Designing a minibinder for an alphaproteobacterial methylated-DNA--[protein]-cysteine S-methyltransferase

Target sequence: MVEGGKSEAPGMAGTSGTNGGRGKAIGWRVMATSLGGMLVAASEAGVCCLAFGQGEAELAARFPGSALAPAGDEMDALFAKVLAAVEQPGPGAAAIPLDIEGTAFQRRVWDELRRIPPGETRSYGELAAALGKPGASRAVGGANAANRIAVLIPCHRIVAADGSLGGYAHGAAIKAELLRRERSG

Starting binder, 63 residues: MKTLEELIKENPYLEKEFKFWLQHFIDGFKDENGVKGKLTEEQYKEVYEEAKDDFVEEVKRRQ

This is the structural model for those sequences.
């Protein structure tokens, strides 16, 4: 179910005809963090990419129809909030505007991920059940893998039912450290 | 339409991305079916094809 009805459409200022993010302007920056180099990118609607150990080439591969440029000073305040959220778990992360693109199912998975508090985890099966789709654990896995906005959409909080970490696009060490920080807060 | 191999040839980053995609499908399959340890070869082939098809569709949506 899509919450808020209008939150998906009205926030796409500057996107004529809602062409799936095609033609949008994206500003990006690579910032040092305690987890390594962080690629962060945003459109007019909000943060659309957060990744570790990646740069413009990887960003271009994810947004092939968009105009990419190094972010100007107008994004300083937004990216400072992102940096703070990455360095320290806390409630401020939920206030950061996101520009999320995905299928209806992907967006439902990502919304459910954002409801998992720091310090908690879920299995793939538990998340599928919360969506009303028990038996969709593989599809939840796919949606988790499709997440372009690490940390702020907390895909690191999904772990295997046997307690093992499971996959993470940015490596097991970063996933383990994110979970460790969240437990100690 | 392009195969996974052709897509990776055009953008080698996609190979690393697909490996993570596949791992998530495997993890989800294990949760769904109560599998501890490795998938059988038959299970792996099924999961691999599903992950591949899903990933190729995702990459097409980016275009």
């Amino acid at each position: 179910m899509v919450e808020g009805g209008k939150s998906e459409a009205p926030g796409m200022a500057g996107t004529s005809g809602t062409n799936g993010g095609r033609g949008k302007a994206i500003g990006w920056r690579v910032m040092a963090t305690s987890l390594g180099g962080m690629l962060v990118a945003a459109s007019e609607a909000g943060v659309c990419c957060l990744a570790f150990g990646q740069g413009e080439a990887e960003l271009a591969a994810r947004f092939p129809g968009s105009a990419l440029a190094p972010a100007g000073d107008e994004m300083d305040a937004l990216f400072a909030k992102v940096l703070a959220a990455v360095e320290q778990p806390g409630p401020g992360a939920a206030a950061i505007p996101l520009d999320i693109e995905g299928t209806a199912f992907q967006r439902r998975v990502w919304d459910e991920l954002r409801r998992i508090p720091p310090g908690e985890t879920r299995s793939y099966g538990e998340l599928a059940a919360a969506l009303g789709k028990p038996g969709a654990s593989r599809a939840v896995g796919g949606a988790n893998a499709a997440n372009r906005i690490a940390v702020l959409i907390p895909c690191h909080r999904i772990v295997a039912a046997d307690g093992s970490l499971g996959g993470y696009a940015h490596g097991a060490a970063i996933k383990a450290e994110l979970l460790r920080r969240e437990r100690s807060g | 339409m392009k195969t996974l191999e052709e897509l990776i040839k055009e953008n080698p980053y996609l190979e690393k991305e697909f490996k993570f995609w596949l791992q998530h499908f495997i993890d989800g399959f294990k949760d769904e079916n109560g599998v501890k340890g490795k998938l059988t070869e038959e299970q792996y082939k099924e999961v691999y094809e599903e992950a591949k098809d899903d990933f190729v569709e995702e990459v097409k949506r980016r275009q």

The binder's second helix lies against the target helix running through R138 to A146, and also reaches target Y124 and the loop at G167 to A169. Its third helix meets target Q106, R138 and R148. All structures here, and the effects of all changes, are computed rather than measured. Each round changes binder residues in the baseline, the best design so far.

Round 1. Problem: Is E46D/D54Q/E58L likely to harm binding? Solution: Yes, likely very harmful. In the binder's third helix, E46 forms a salt bridge with target R138, D54 grazes target G142, and E58 bonds to target Q106 and R148. Shortening one acid and removing two may weaken attraction to these arginines, but the variant cannot be placed reliably, so its contacts are unknown.

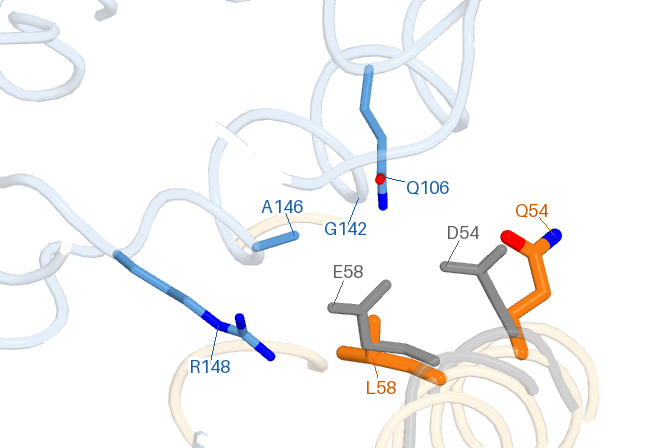
E58L and D54Q near target Q106, G142 and R148, with old side chains gray, new ones orange and target residues blue. Only one of the repeated predictions is pictured each time, with dashes for its possible hydrogen bonds; some don't hold up in repeat predictions, and the text doesn't count them.

Round 2. Problem: Does Y13F/F25M/K52R cost any binding? Solution: No, it gains predicted binding and becomes the baseline. Without its hydroxyl, binder residue 13 touches target Q54 and R62 as well as E58. Flexible M25 keeps the old ring's contacts with target R138 and G142, while position 52 has no lasting contact. Packing may improve, but no single change can be credited.

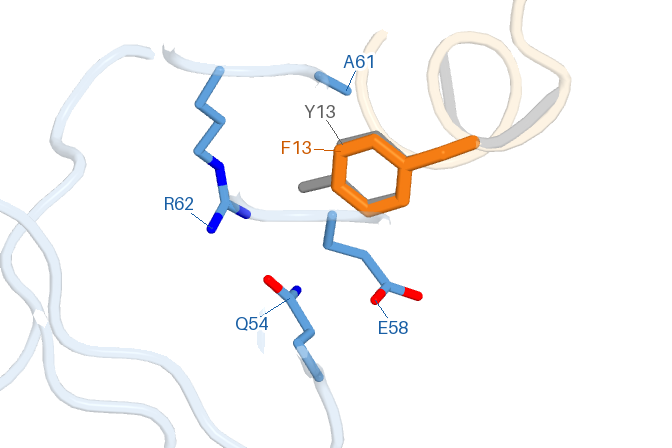
Y13F beside target Q54, E58 and R62.

Round 3. Problem: The D27M variant and the baseline bind about equally. True or false? Solution: True, as modelled, so the baseline stays. Methionine still rests on target Y124 but loses the hydrogen bond to the backbone of target G167, which seems dispensable here.

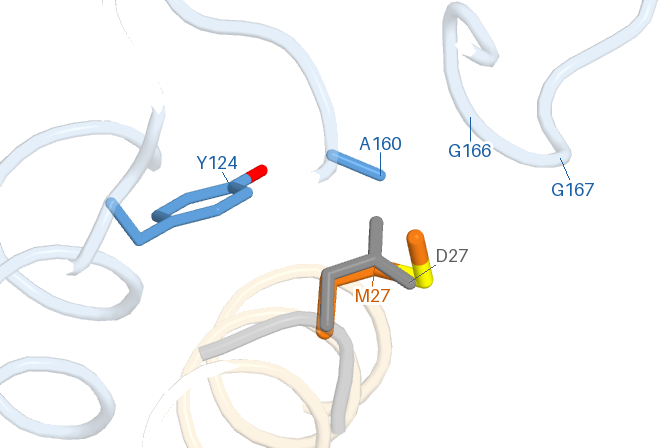
D27M beside target Y124 and G167.

Round 4. Problem: Would D31Y/E50L/R62K hurt how the binder sticks? Solution: Yes, it is predicted to hurt badly. Y31 loses aspartate's hydrogen bonds to the backbone of target Y124 and G125. Binder positions 50 and 46 both lose salt bridges to target R138, and K62 remains near the like-charged target R148. The lost polar contacts probably matter, though their shares are unclear.

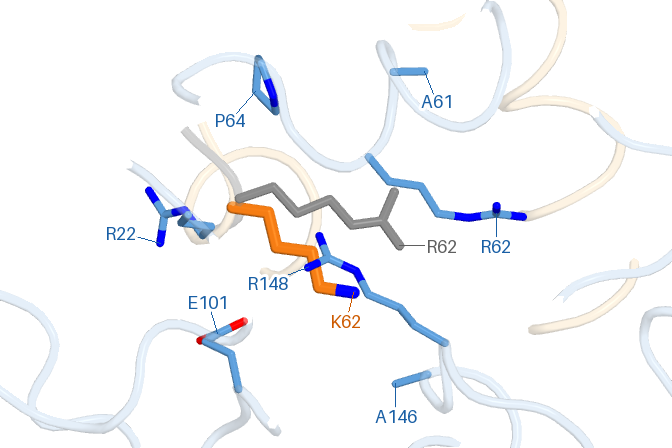
Binder R62K near target R62, P64 and R148.

Round 5. Problem: Is F29A/D31N/R61A likely to harm binding? Solution: Yes, likely harmful. N31 preserves the backbone bonds to target Y124 and G125, and A29 still touches target R138, but A61 lets go of target T103. The two small alanines may bury less surface, or the charge at 31 may matter.

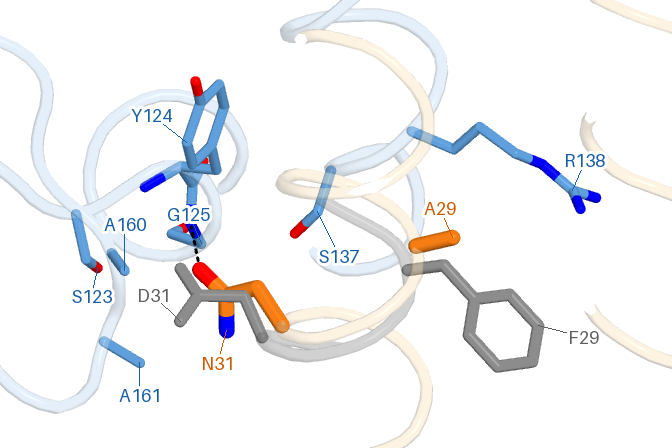
D31N and F29A near target Y124, G125 and R138.

Round 6. Problem: Does M25F/F29L/E32L cost any binding? Solution: Yes, predicted binding is lost. All three second-helix positions keep their partners among target G135, R138 and G142. Elsewhere, binder E46 loses its salt bridge while new hydrogen bonds appear, so the contacts offer no clear explanation.

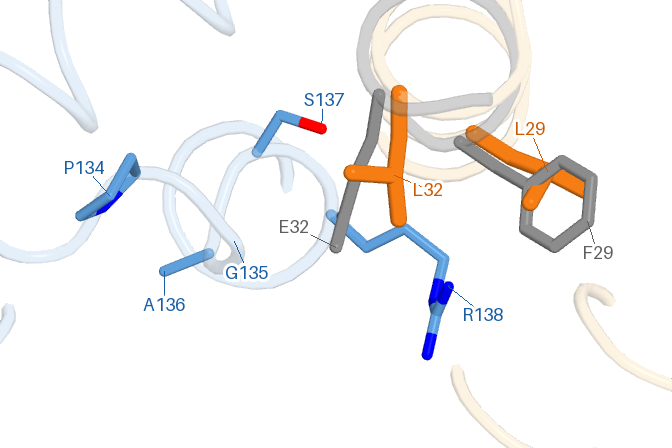
E32L and F29L near target G135 and R138.

Round 7. Problem: The H24N variant and the baseline bind about equally. True or false? Solution: False; the variant is predicted to bind better and becomes the baseline. In the second helix, asparagine keeps histidine's hydrogen bond to target Y124 and adds one to target N144. Its compact amide, both donor and acceptor, appears well suited to linking them.

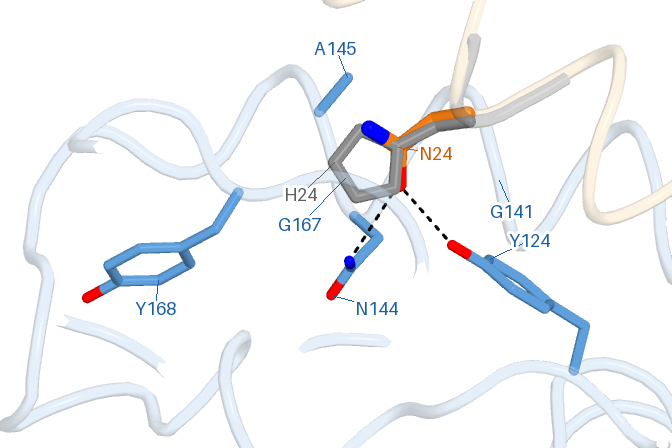
H24N beside target Y124 and N144.

Round 8. Problem: Would F20L hurt how the binder sticks? Solution: No, likely no real effect, and F20 stays. Leucine covers the same target residues, A145 and G167 to A169, suggesting that an aromatic ring is unnecessary there.

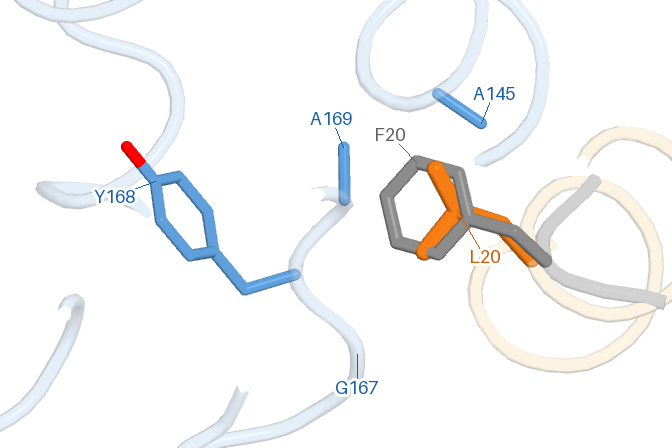
F20L beside target A145, Y168 and A169.

Round 9. Problem: Is F20N likely to harm binding? Solution: No, likely beneficial, and it joins the baseline. Asparagine hydrogen-bonds to the backbone of target Y168 and A169, and binder D27 gains a bond to target Y124. The loop's backbone seems to reward a polar partner, whereas phenylalanine and leucine could only lean against it.

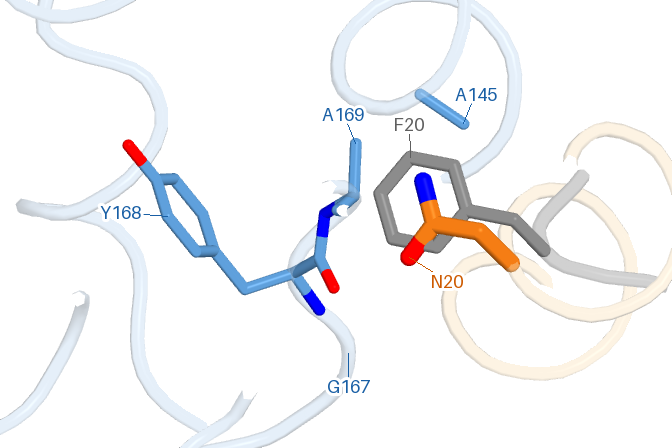
F20N beside target Y168 and A169.

Round 10. Problem: Does E58Q cost any binding? Solution: No cost; predicted binding holds, and the baseline keeps E58. The amide hydrogen-bonds to target Q106 just as the acid does, so this contact apparently needs no charge.

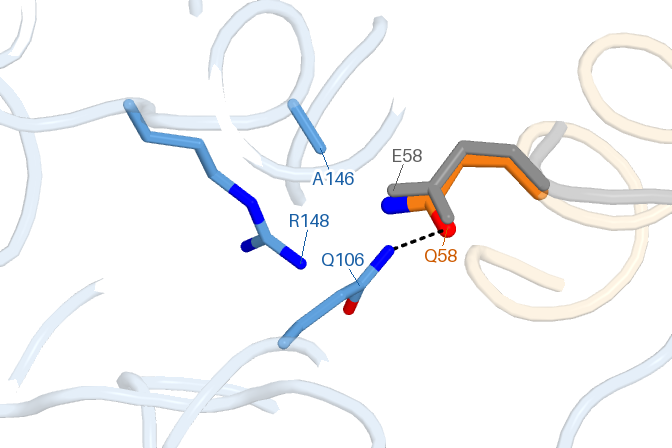
E58Q near target Q106 and R148.

Round 11. Problem: The F29L variant and the baseline bind about equally. True or false? Solution: True, by prediction, so F29 stays. Leucine also lies against target R138. That arginine loses its salt bridge with binder E46 but gains contact with binder V47.

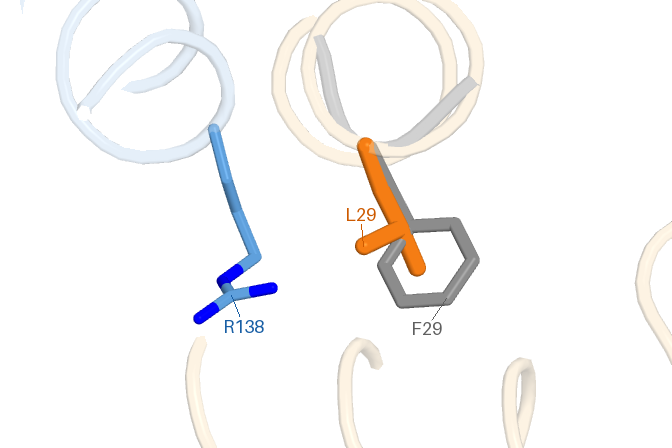
F29L beside target R138.

Round 12. Problem: Would E46G hurt how the binder sticks? Solution: No, likely no real effect, and the baseline stands. Glycine gives up the salt bridge to target R138, perhaps tolerably because binder E50 also pairs with that arginine.

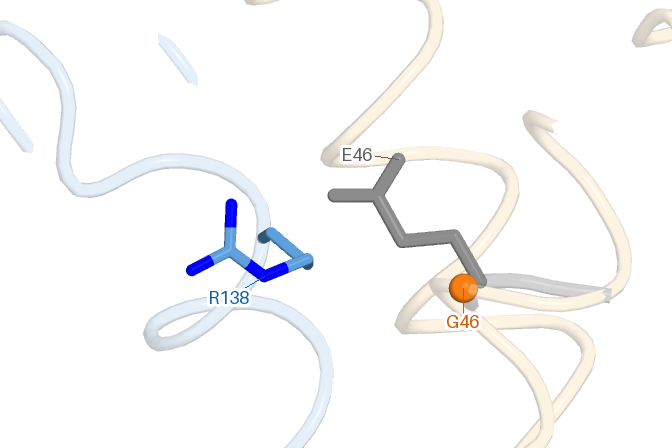
E46G near target R138.

Round 13. Problem: Is N20I/G28F/F29Y likely to harm binding? Solution: Yes, likely very harmful. I20 loses the bonds to the target loop's backbone, while Y29 stays on target R138. F28 pushes a ring against target Y124, S137, V140 and G141, where glycine made little contact, and binder N24 loses its bond to target Y124. Both crowding and lost bonds may contribute.

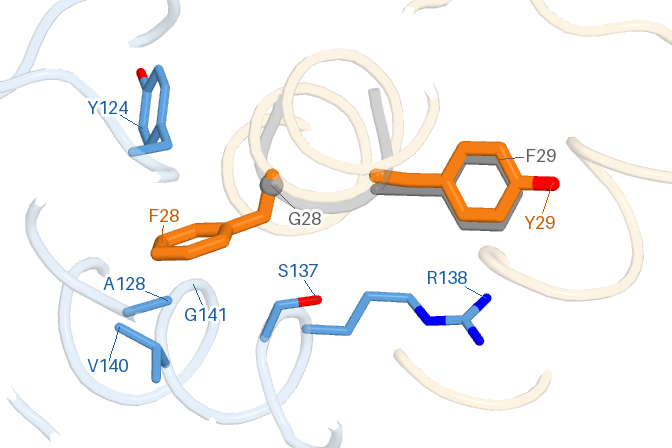
G28F and F29Y near target Y124, R138 and G141.

Round 14. Problem: Does D31N/E32M/R62N cost any binding? Solution: Yes, a large loss is predicted. In the baseline, D31 bonds to the backbone of target Y124 and G125, E32 to that of target R138, and binder R62 touches target P64. The variant has no dependable placement, leaving the cause unresolved.

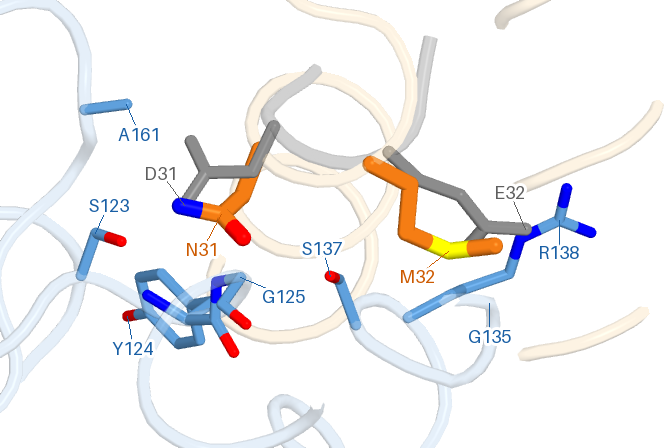
D31N and E32M, overlaid on the baseline's pose, near target Y124, G125 and R138.

Round 15. Problem: The F13L/N20D/F29H variant and the baseline bind about equally. True or false? Solution: True, as computed, and the baseline stays. D20 retains the backbone bonds to target Y168 and A169, consistent with a preference for short polar side chains. L13 still touches target E58, and H29 adds a hydrogen bond to target R138.

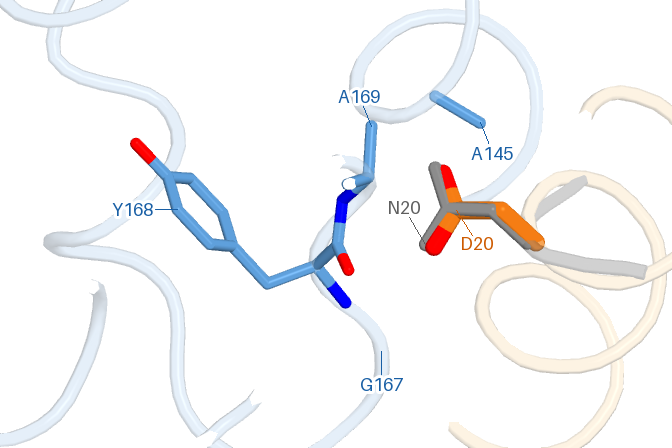
N20D beside target Y168 and A169.

Round 16. Problem: Would N20L/G28E/Q63Y hurt how the binder sticks? Solution: Yes, it is predicted to hurt greatly. L20 forfeits the loop hydrogen bonds, E28 presses against target Y124, R138, V140 and G141, and terminal Y63 meets target P64. Binder N24 and D27 lose bonds to target N144 and Y124, respectively. As in round 13, a side chain at 28 may disturb its neighbors, but position 20 changes both times too.

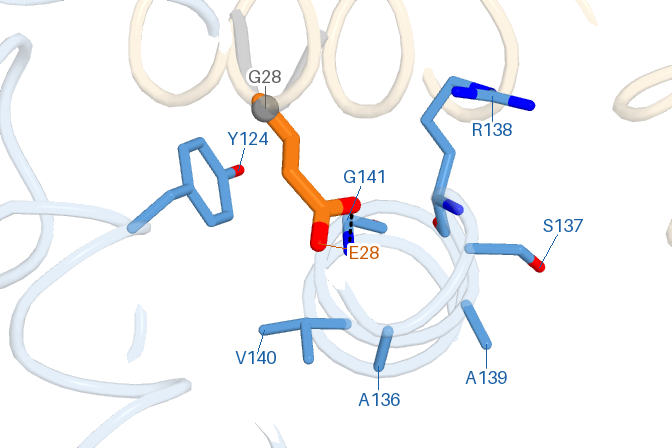
G28E near target Y124, R138 and G141.

Round 17. Problem: Is E32S likely to harm binding? Solution: No, likely neutral, so E32 stays. Serine trades glutamate's contacts with target G135 and the R138 backbone for a hydrogen bond to target S137, which may compensate.

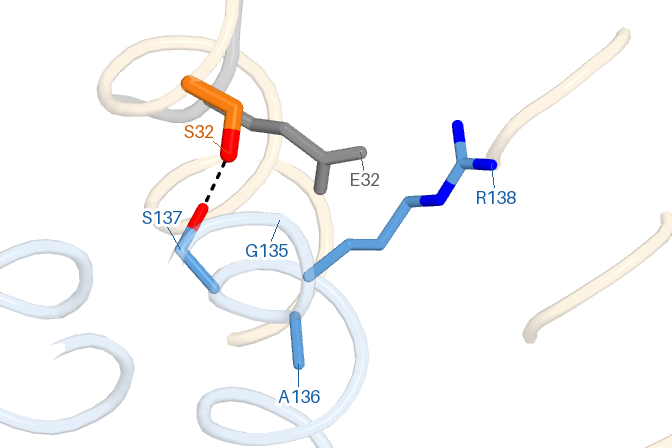
E32S near target S137 and R138.

Round 18. Problem: Does N33S/K36L/R62L cost any binding? Solution: No cost; modelled binding holds, and the baseline is unchanged. S33 and L36 make no lasting target contact. L62 rests against target R148 without the former charge repulsion but leaves target R62 and P64, possibly an even trade.

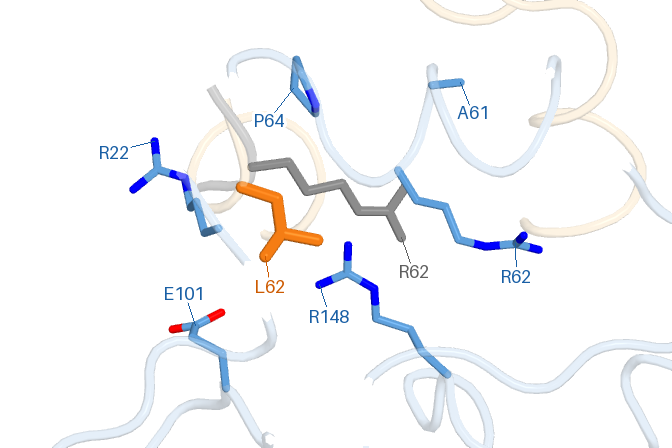
Binder R62L near target R22, R62 and R148.

The best design is that of round 9, carrying Y13F/F20N/H24N/F25M/K52R, and it is predicted to bind far better than the start.

Final sequence: MKTLEELIKENPFLEKEFKNWLQNMIDGFKDENGVKGKLTEEQYKEVYEEARDDFVEEVKRRQ

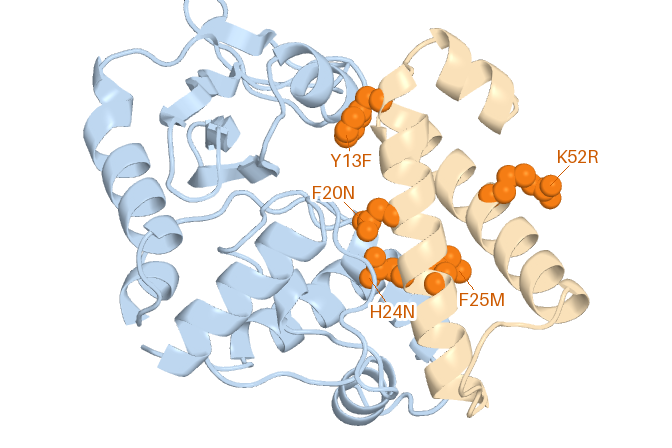
The final complex, with the target pale blue, the binder pale orange and side chains that differ from the start as orange spheres.

The predictions favor an interface carried by the binder's second helix, with short polar side chains at its center. The clearest gains come from asparagine at 20, facing the backbone of target Y168 and A169, and at 24, linking target Y124 and N144. Aspartate also appears acceptable at 20. Binder W21, never varied, and M25 supply nonpolar packing around target G142, although M25's benefit is not separated from that of F13 or R52. Aspartate is the safer choice at 31, against the backbone of target Y124 and G125: every variant replacing it fares worse, though always alongside other changes.

Around target R138, the predictions favor keeping the acid at binder position 50 and a sizeable side chain at 29, such as phenylalanine, leucine or histidine. Binder positions 27, 32, 46 and 58 each tolerate the single change tried. The combinations to avoid are those that put a hydrophobic residue at 20 while filling the space at G28, or that replace several interface acids at once.